Mutations of an antibody Fv directed at a BON domain-containing protein

The target is a BON domain-containing protein from the Terrabacteria group; the sequence used may represent one domain of it.

Target sequence: MKHYEIIIKGHIDWRRADWFAGLEITQLPDGKSLLSGEVADQAALHGILNRVRDMGLPLLSVKQKE

The site spans a helical face from Q42 to D54, a loop from G56 to L59 and a strand from L60 to Q64. Strand residues K2, Y4, I7, K9 and K32, and loop residue D30, complete it.

Starting Fv: VH: QVQLQESGPGLVKPSETLSLTCTVSGGSSSVMFIEWGWIRQPPGKGLEWIGSINERGGTDYNPSLKSRVTISVDTSKNQFSLKMNSMTAADTAVYYCARIDLILLFDEEVQLTEQFAYWGQGTLVTVSS VL: QSALTQPPSVSGAPGQRVAISCTGSSANSDDDDAIHWYQQLPRTAPKLLIYGDSKRASGVPDRFSGSQSGTSASLVITGLQPEDEADYFCQSYDLSADRNVFGTGTKVTVL

Predicted starting complex, target first:
């Protein structure tokens, strides 16, 4: 498992965390959202990113953290 | 190979609205996500990103232009468009459309890259009375 | 609006090595944001040359190479050819400024 930070343009209701494999949702300045937490593997990462795309929100950053 | 072609008027009067269309044709690639962008280049000067749109209509605009720019997509026609209000002489430039590829790189640490992978040939738009 | 600074011009004779720097003023981003490079031949559209700091786009000769260290990136052309005479631009997404930023551009002249 690896820690990821995913930044998107737009607001995600914190009550929708289950759509994102239980990642933490944090409101950022300038109308951005941060999805952060542990992701099991590349397939899980792709699944999360596909859900972001399905919501139509622009994907701004994906970074693996320590 | 994917091809992009800009179309629209080459002359716009001051204060009027620029309207350009980009028609996309050609092959596909196995990139994770694709977006569509508009970039401009004043004659003899550098490149300025105007904005981008994803396949679902989500937009990201250059903050310096955001108040007067609208980008839209029509997937049924393989087209996306730019409207820019309140044109002035400073907006005279070659306007390019581009495909943006979003690629995950799995080197030491995973990161997303966003690059302007394919460009149209550009269309000169002159703002003059 | 540009935060990526490049030298205005560099020159070299055929066969020589030239290097183009791309330096970000946004040193507040230690996220190692990837730098991409574009070649713009005279009177043509830009073409993707290098992406993700160092990956060559399809069809790009291996005499073109890229690297990044901190907020500074470099494009190197070895074995300079007359057809390499062009403008070169770096680019990255500046998350803190909410924009794609292109570098100021470098004209490469082949003597």

Numbering is sequential along each chain. Binder residues carry the prefix VH or VL, and unprefixed residues belong to the target. Each trial mutates the best design so far, called the incumbent, and is compared with it. All structures and binding outcomes here come from computation, and none has been measured.

Trial 1. Grafting VH R56Y, VH T59L and VL Y93L onto the starting design loosens its predicted grip on the target. In CDR-H2, VH R56 forms a salt bridge with D54, whereas the uncharged tyrosine only rests against R53 and G56. In CDR-L3, the ring of VL Y93 lies against L60, which the shorter leucine merely grazes. VH position 59 stays marginal to K9 and P58. The lost charge pair and the thinner packing are both plausible causes, and the starting design remains the incumbent.

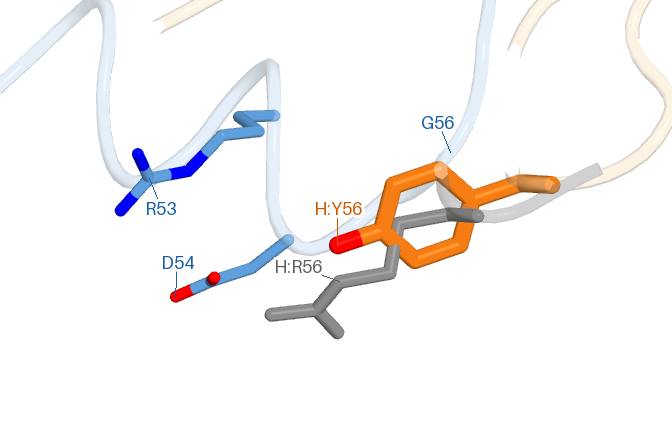
VH R56Y beside target R53, D54 and G56, with the old side chain in gray, the new one in orange and target residues in blue. Only one of the repeated predictions is pictured each time, with dashes for its possible hydrogen bonds; only those that persist from model to model count as bonds in the text.

Trial 2. Relative to the incumbent, VH E109P greatly weakens the predicted association. The CDR-H3 glutamate lies against Q64, but the variant cannot be placed on the target with confidence, so its contacts are unknown. Proline restricts the backbone and may, in this sequence, disturb the adjoining segment, where VH V110 and VH L112 pair with the target strand. The mutation is not kept.

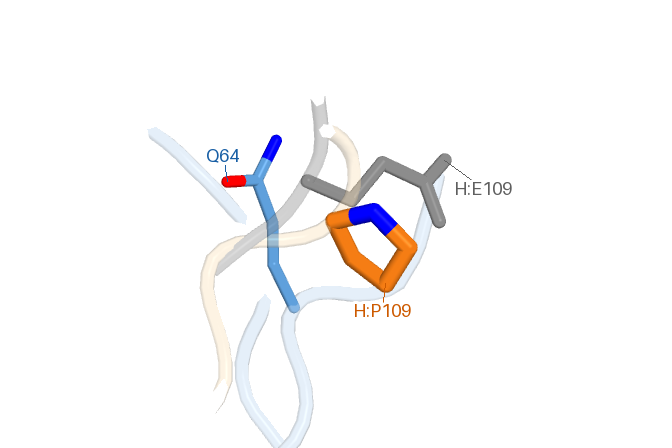
VH E109P near target Q64, with the variant laid onto the earlier design's pose.

Trial 3. If the incumbent receives VH G58A, VH L112T and VL D33L, it is expected to bind much less strongly. VH L112 contacts L59, S61 and V62 and shares a backbone hydrogen bond with V62; the smaller, polar threonine retains only the packing against V62. VL D33 gives up its salt bridge with K63 for a leucine with no stable partner, and the bridge from VH R56 to D54 also disappears. VH A58 gains contact with P58. The loosened strand pairing is a likely contributor, although no mutation is isolated, and all three are discarded.

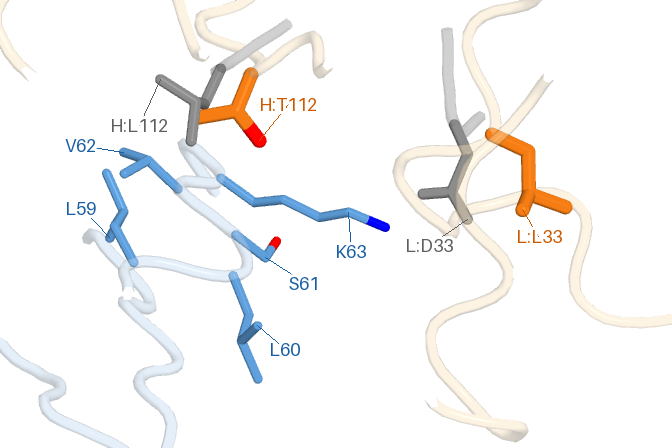
VH L112T and VL D33L along target residues L59 to K63.

Trial 4. With VH V110T in place, predicted binding is about the same as for the incumbent. This CDR-H3 valine sits against Y4 and Q64 and hydrogen-bonds to Q64 through its backbone. Threonine, similar in shape, preserves the backbone bonds and the packing on Y4, and adds hydrogen bonds to both residues. These may only repay the cost of drawing a hydroxyl out of water. Valine is retained.

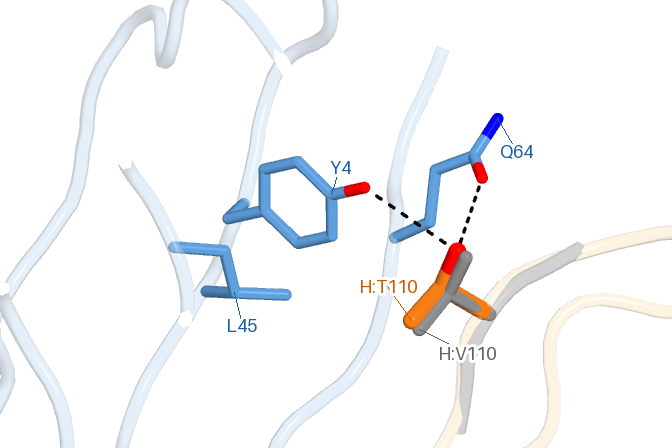
VH V110T with target Y4, L45 and Q64.

Trial 5. Grafting VL D33Q onto the incumbent improves its predicted grip. The CDR-L1 aspartate's salt bridge with K63 gives way to a hydrogen bond from glutamine to S61. Neighboring VL D32 gains a backbone hydrogen bond to K63, and VH R56 adds packing against D54. A neutral amide may suit this position because it engages the serine, as the leucine of trial 3 could not, while easing repulsion in a run of aspartates. This variant becomes the incumbent.

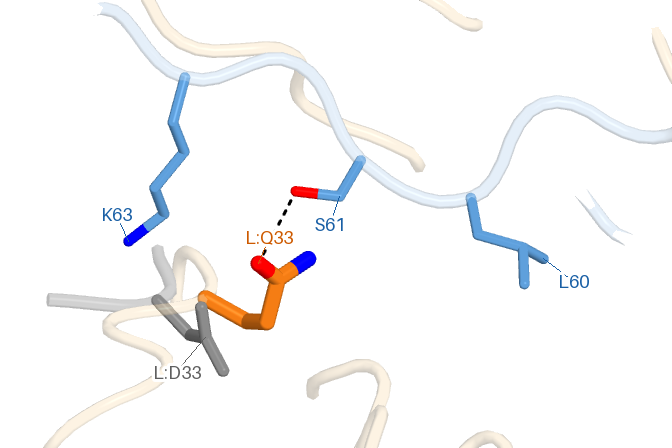
VL D33Q with target L60, S61 and K63.

Trial 6. Relative to the new incumbent, the combination of VH M32Q, VH E109P and VH E114Q strengthens the predicted association. In CDR-H1, methionine packing on H46 and L49 is exchanged for a glutamine hydrogen bond to H46. VH Q114 bonds to the backbone of L60, where glutamate made only glancing contact; an amide can donate a hydrogen bond, which a carboxylate cannot. VH P109 meets Q64, with which the incumbent's glutamate has no lasting contact. VH E108 gains a salt bridge with K2, while VH F33 leaves L59. The same proline fared badly alone in trial 2, so its effect appears to depend on the surrounding sequence. Credit cannot be divided among the three, and all are carried forward.

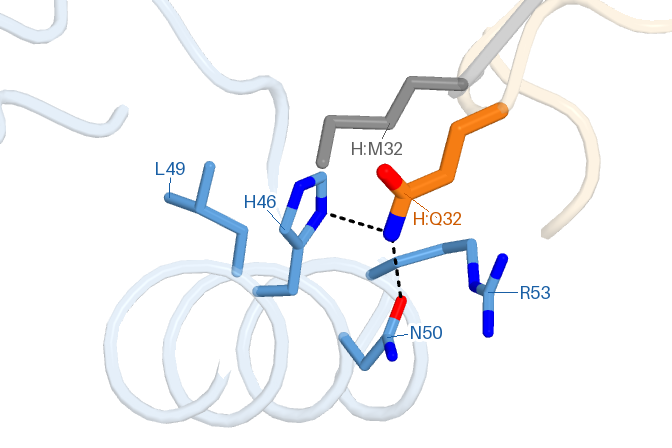
VH M32Q with target H46, L49, N50 and R53.

Trial 7. If VH Q32L, VH E108P and VL Y93S are introduced, the Fv is predicted to bind far less strongly. VH L32 has no polar side chain for H46 and instead bonds to R53 through its backbone. VH P108 forfeits the salt bridge with K2, and VL S93 no longer reaches L60. VH R56 also loses its bridge to D54. New backbone bonds to K9 and K32 seem insufficient to offset losses spread so widely across the site. The incumbent stands.

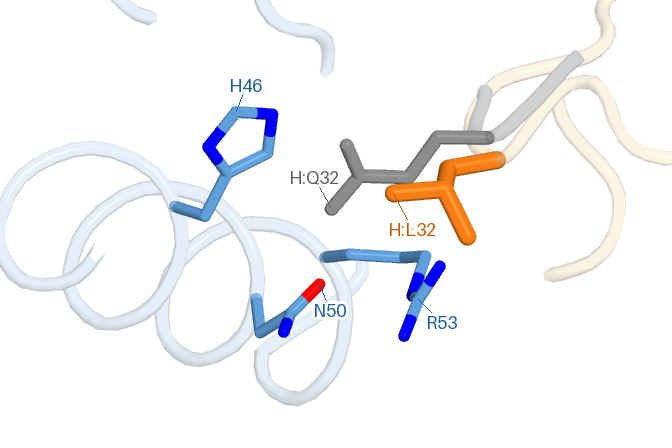
VH Q32L with target H46, N50 and R53.

Trial 8. With VH V110T added to the present incumbent, modelled binding is essentially unchanged. Threonine keeps valine's packing against both Y4 and Q64, along with the backbone bonds, and again adds hydrogen bonds to both. As in trial 4, the shared branched shape and backbone pairing appear to matter more than polarity. The mutation is not adopted.

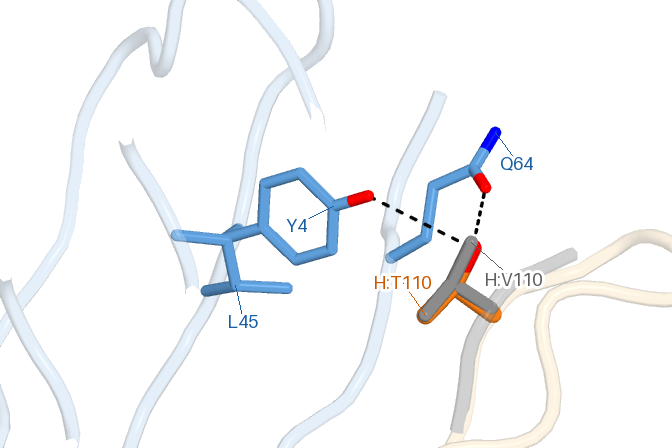
VH V110T beside target Y4, L45 and Q64.

Trial 9. Grafting VH S30D, VH V110T and VL A97L onto the incumbent leaves its predicted grip about where it was. VH position 30 in CDR-H1 and VL position 97 in CDR-L3 make no stable target contact before or after, so the added charge and bulk have no evident partner. VH T110 hydrogen-bonds to Y4 and Q64 and holds the backbone pairing, but packs only on Y4. None is kept.

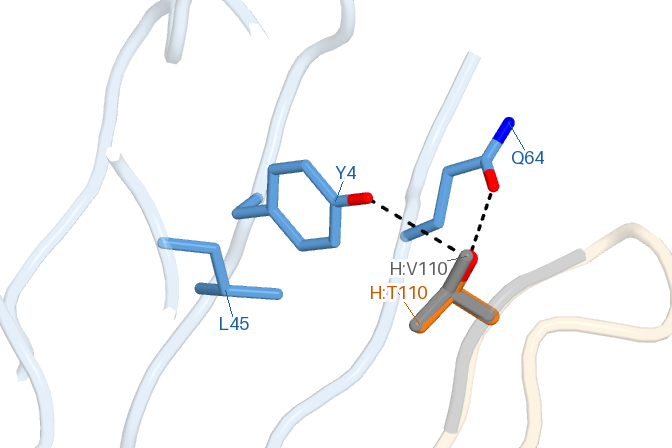
VH V110T, one of this trial's mutations, with target Y4, L45 and Q64.

Trial 10. Relative to the incumbent, VH N54K, VH R56P and VH Y61N together weaken the predicted association. VH N54 hydrogen-bonds to the backbone of G56, whereas lysine simply lies against P58. Proline at VH position 56 keeps contact with G56 but surrenders the salt bridge, hydrogen bond and packing that arginine makes with D54. It also removes a positive charge near R53, evidently without enough benefit. VH position 61 stays off the target, and VH Q32 loses its bond to H46. As in trial 1, removal of the arginine accompanies a decline without being isolated. The set is rejected.

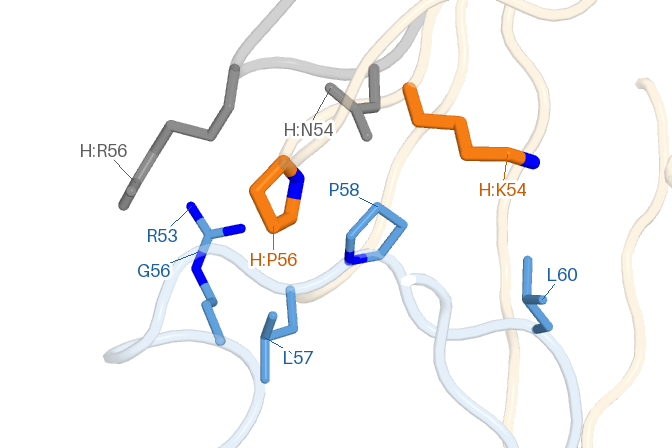
VH R56P and VH N54K with target R53, G56, L57, P58 and L60, the old binder being laid onto the new pose.

Trial 11. If the incumbent takes VH Q32G, VH P109S and VL D98R, it is expected to bind far less strongly. No reliable pose emerges, so only the former contacts can guide interpretation. Glycine removes the side chain that bonds to H46, and serine replaces the rigid proline against Q64. VL D98 in CDR-L3 forms a salt bridge with K32 while lying near D30; arginine might suit that aspartate but would be expected to repel the lysine. Any of these could contribute, and the incumbent is unchanged.

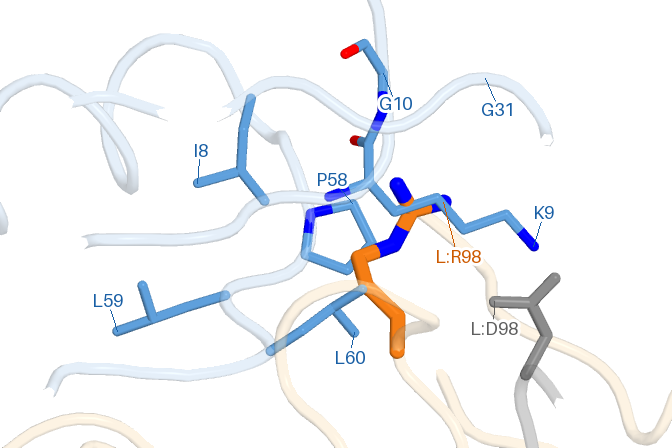
VL D98R with target I8, K9, G10, G31, P58, L59 and L60, the variant being laid onto the earlier design's pose.

Trial 12. With VL A97L alone, predicted binding matches that of the incumbent. Neither alanine nor leucine settles against the target, in agreement with trial 9. Although adjacent VL D98 engages K32, extra hydrophobic surface at this position apparently finds nothing to cover. Alanine stays.

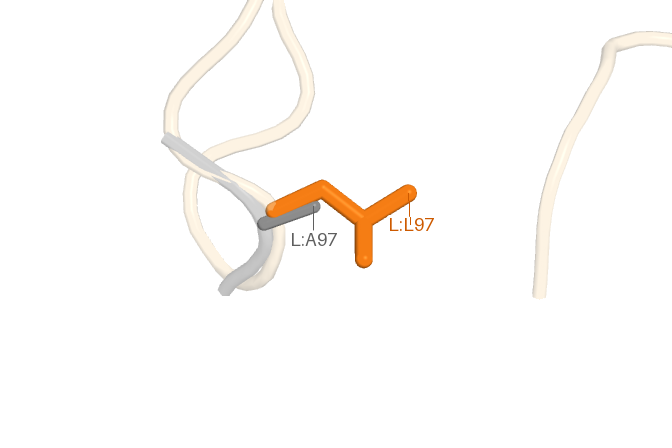
VL A97L, with no target residue close enough to be drawn.

Trial 13. Grafting VH F106I onto the incumbent makes no clear difference to its predicted grip. The CDR-H3 phenylalanine lies against Q42 and H46 on the helix, and the smaller isoleucine keeps only Q42. A nonpolar side chain seems sufficient here, with little owed to the ring's contact with H46. Phenylalanine is retained.

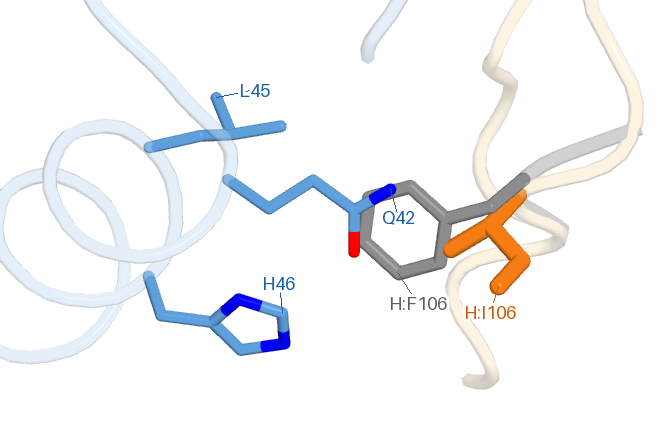
VH F106I with target Q42, L45 and H46.

Trial 14. Relative to the incumbent, VL I35V does not appreciably alter the predicted association. This CDR-L1 position has no persistent target contact with either residue. Trimming one carbon from a branched hydrophobic side chain probably leaves the loop, including VL Q33, much as it was. The mutation is not carried forward.

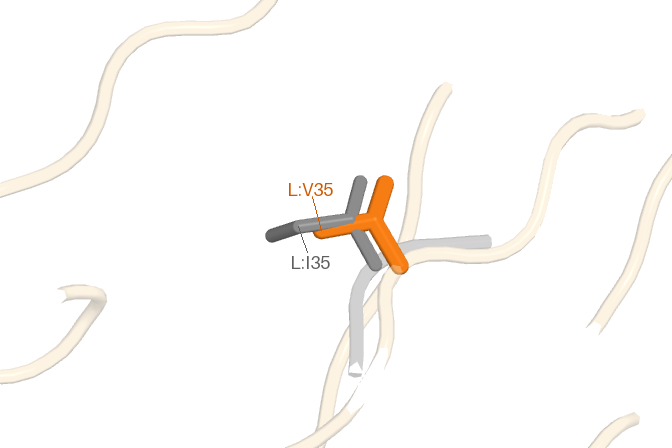
VL I35V, with no target residue near enough to appear.

Trial 15. If the incumbent is given VH P109Y, it is predicted to bind about as strongly. Tyrosine lies against Q64, as proline does. The salt bridge from VH E108 to K2 and the contact of VH L104 with L45 are lost, while VL D31 gains a backbone hydrogen bond to K63. Neither proline's rigidity nor the K2 bridge therefore seems essential in this background. Proline stays.

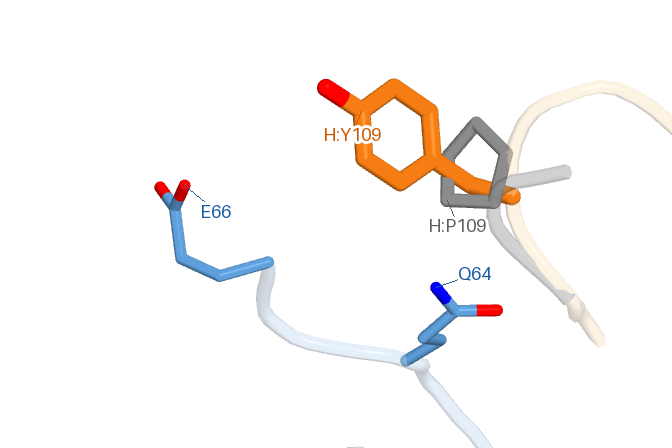
VH P109Y with target Q64 and E66.

Trial 16. With VH T59R in place, computed binding is comparable to the incumbent's. Arginine, like threonine and the leucine of trial 1, only skims K9 and P58, which suggests that this CDR-H2 position is peripheral. The hydrogen bond from VH N54 to the backbone of G56 disappears at no evident cost. The incumbent is retained.

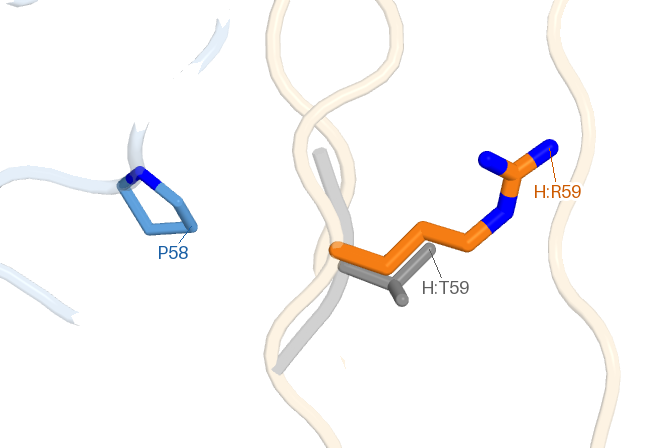
VH T59R beside target P58.

The best design overall is that of trial 6, which carries VH M32Q, VH E109P, VH E114Q and VL D33Q. Its predicted binding is far better than that of the starting Fv, and its interface is modelled with confidence.

Final Fv: VH: QVQLQESGPGLVKPSETLSLTCTVSGGSSSVQFIEWGWIRQPPGKGLEWIGSINERGGTDYNPSLKSRVTISVDTSKNQFSLKMNSMTAADTAVYYCARIDLILLFDEPVQLTQQFAYWGQGTLVTVSS VL: QSALTQPPSVSGAPGQRVAISCTGSSANSDDDQAIHWYQQLPRTAPKLLIYGDSKRASGVPDRFSGSQSGTSASLVITGLQPEDEADYFCQSYDLSADRNVFGTGTKVTVL

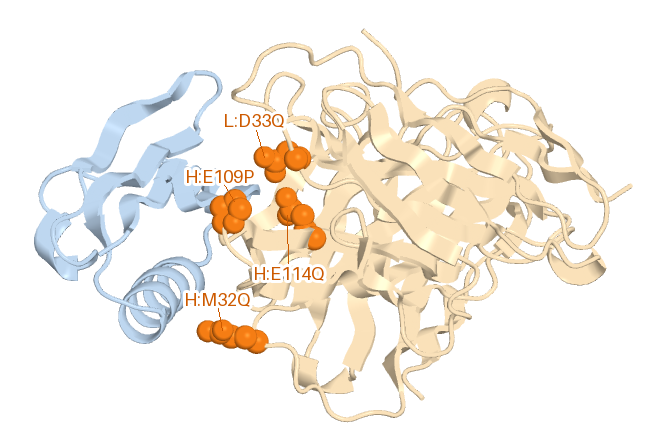
The final complex, with the target in pale blue, the binder in pale orange and the side chains that differ from the start as orange spheres.

The predictions favor a binder that pairs with the target strand and covers the hydrophobic surface beside it. VH V110 and VH L112 supply backbone bonds to Q64 and V62, with valine or threonine serving equally at the former and leucine best supported at the latter. VH F33, VH L102 and VH L104 cover L45, L49 and L59 between them, while VL Y93 and VL L95 cover L60, although these contacts are not individually tested.

Neutral amides are favored at the polar positions. The clearest case is VL Q33 against S61; VH Q32 against H46 and VH Q114 against the L60 backbone are supported as part of a group. Complementary charges border the site, with VH R56 facing D54, and VH E55, VH D60, VL D32 and VL D98 facing R53, K9, K63 and K32, respectively.

Combinations that shrink VH L112 or VL Y93, remove VH R56, strip the amide from VH Q32 or reverse the charge of VL D98 all lower predicted binding and are best avoided. Proline at VH position 109 is accommodated only in a suitable background. The substitutions tried singly at VH positions 59 and 106 and VL positions 35 and 97 are tolerated but offer no predicted gain.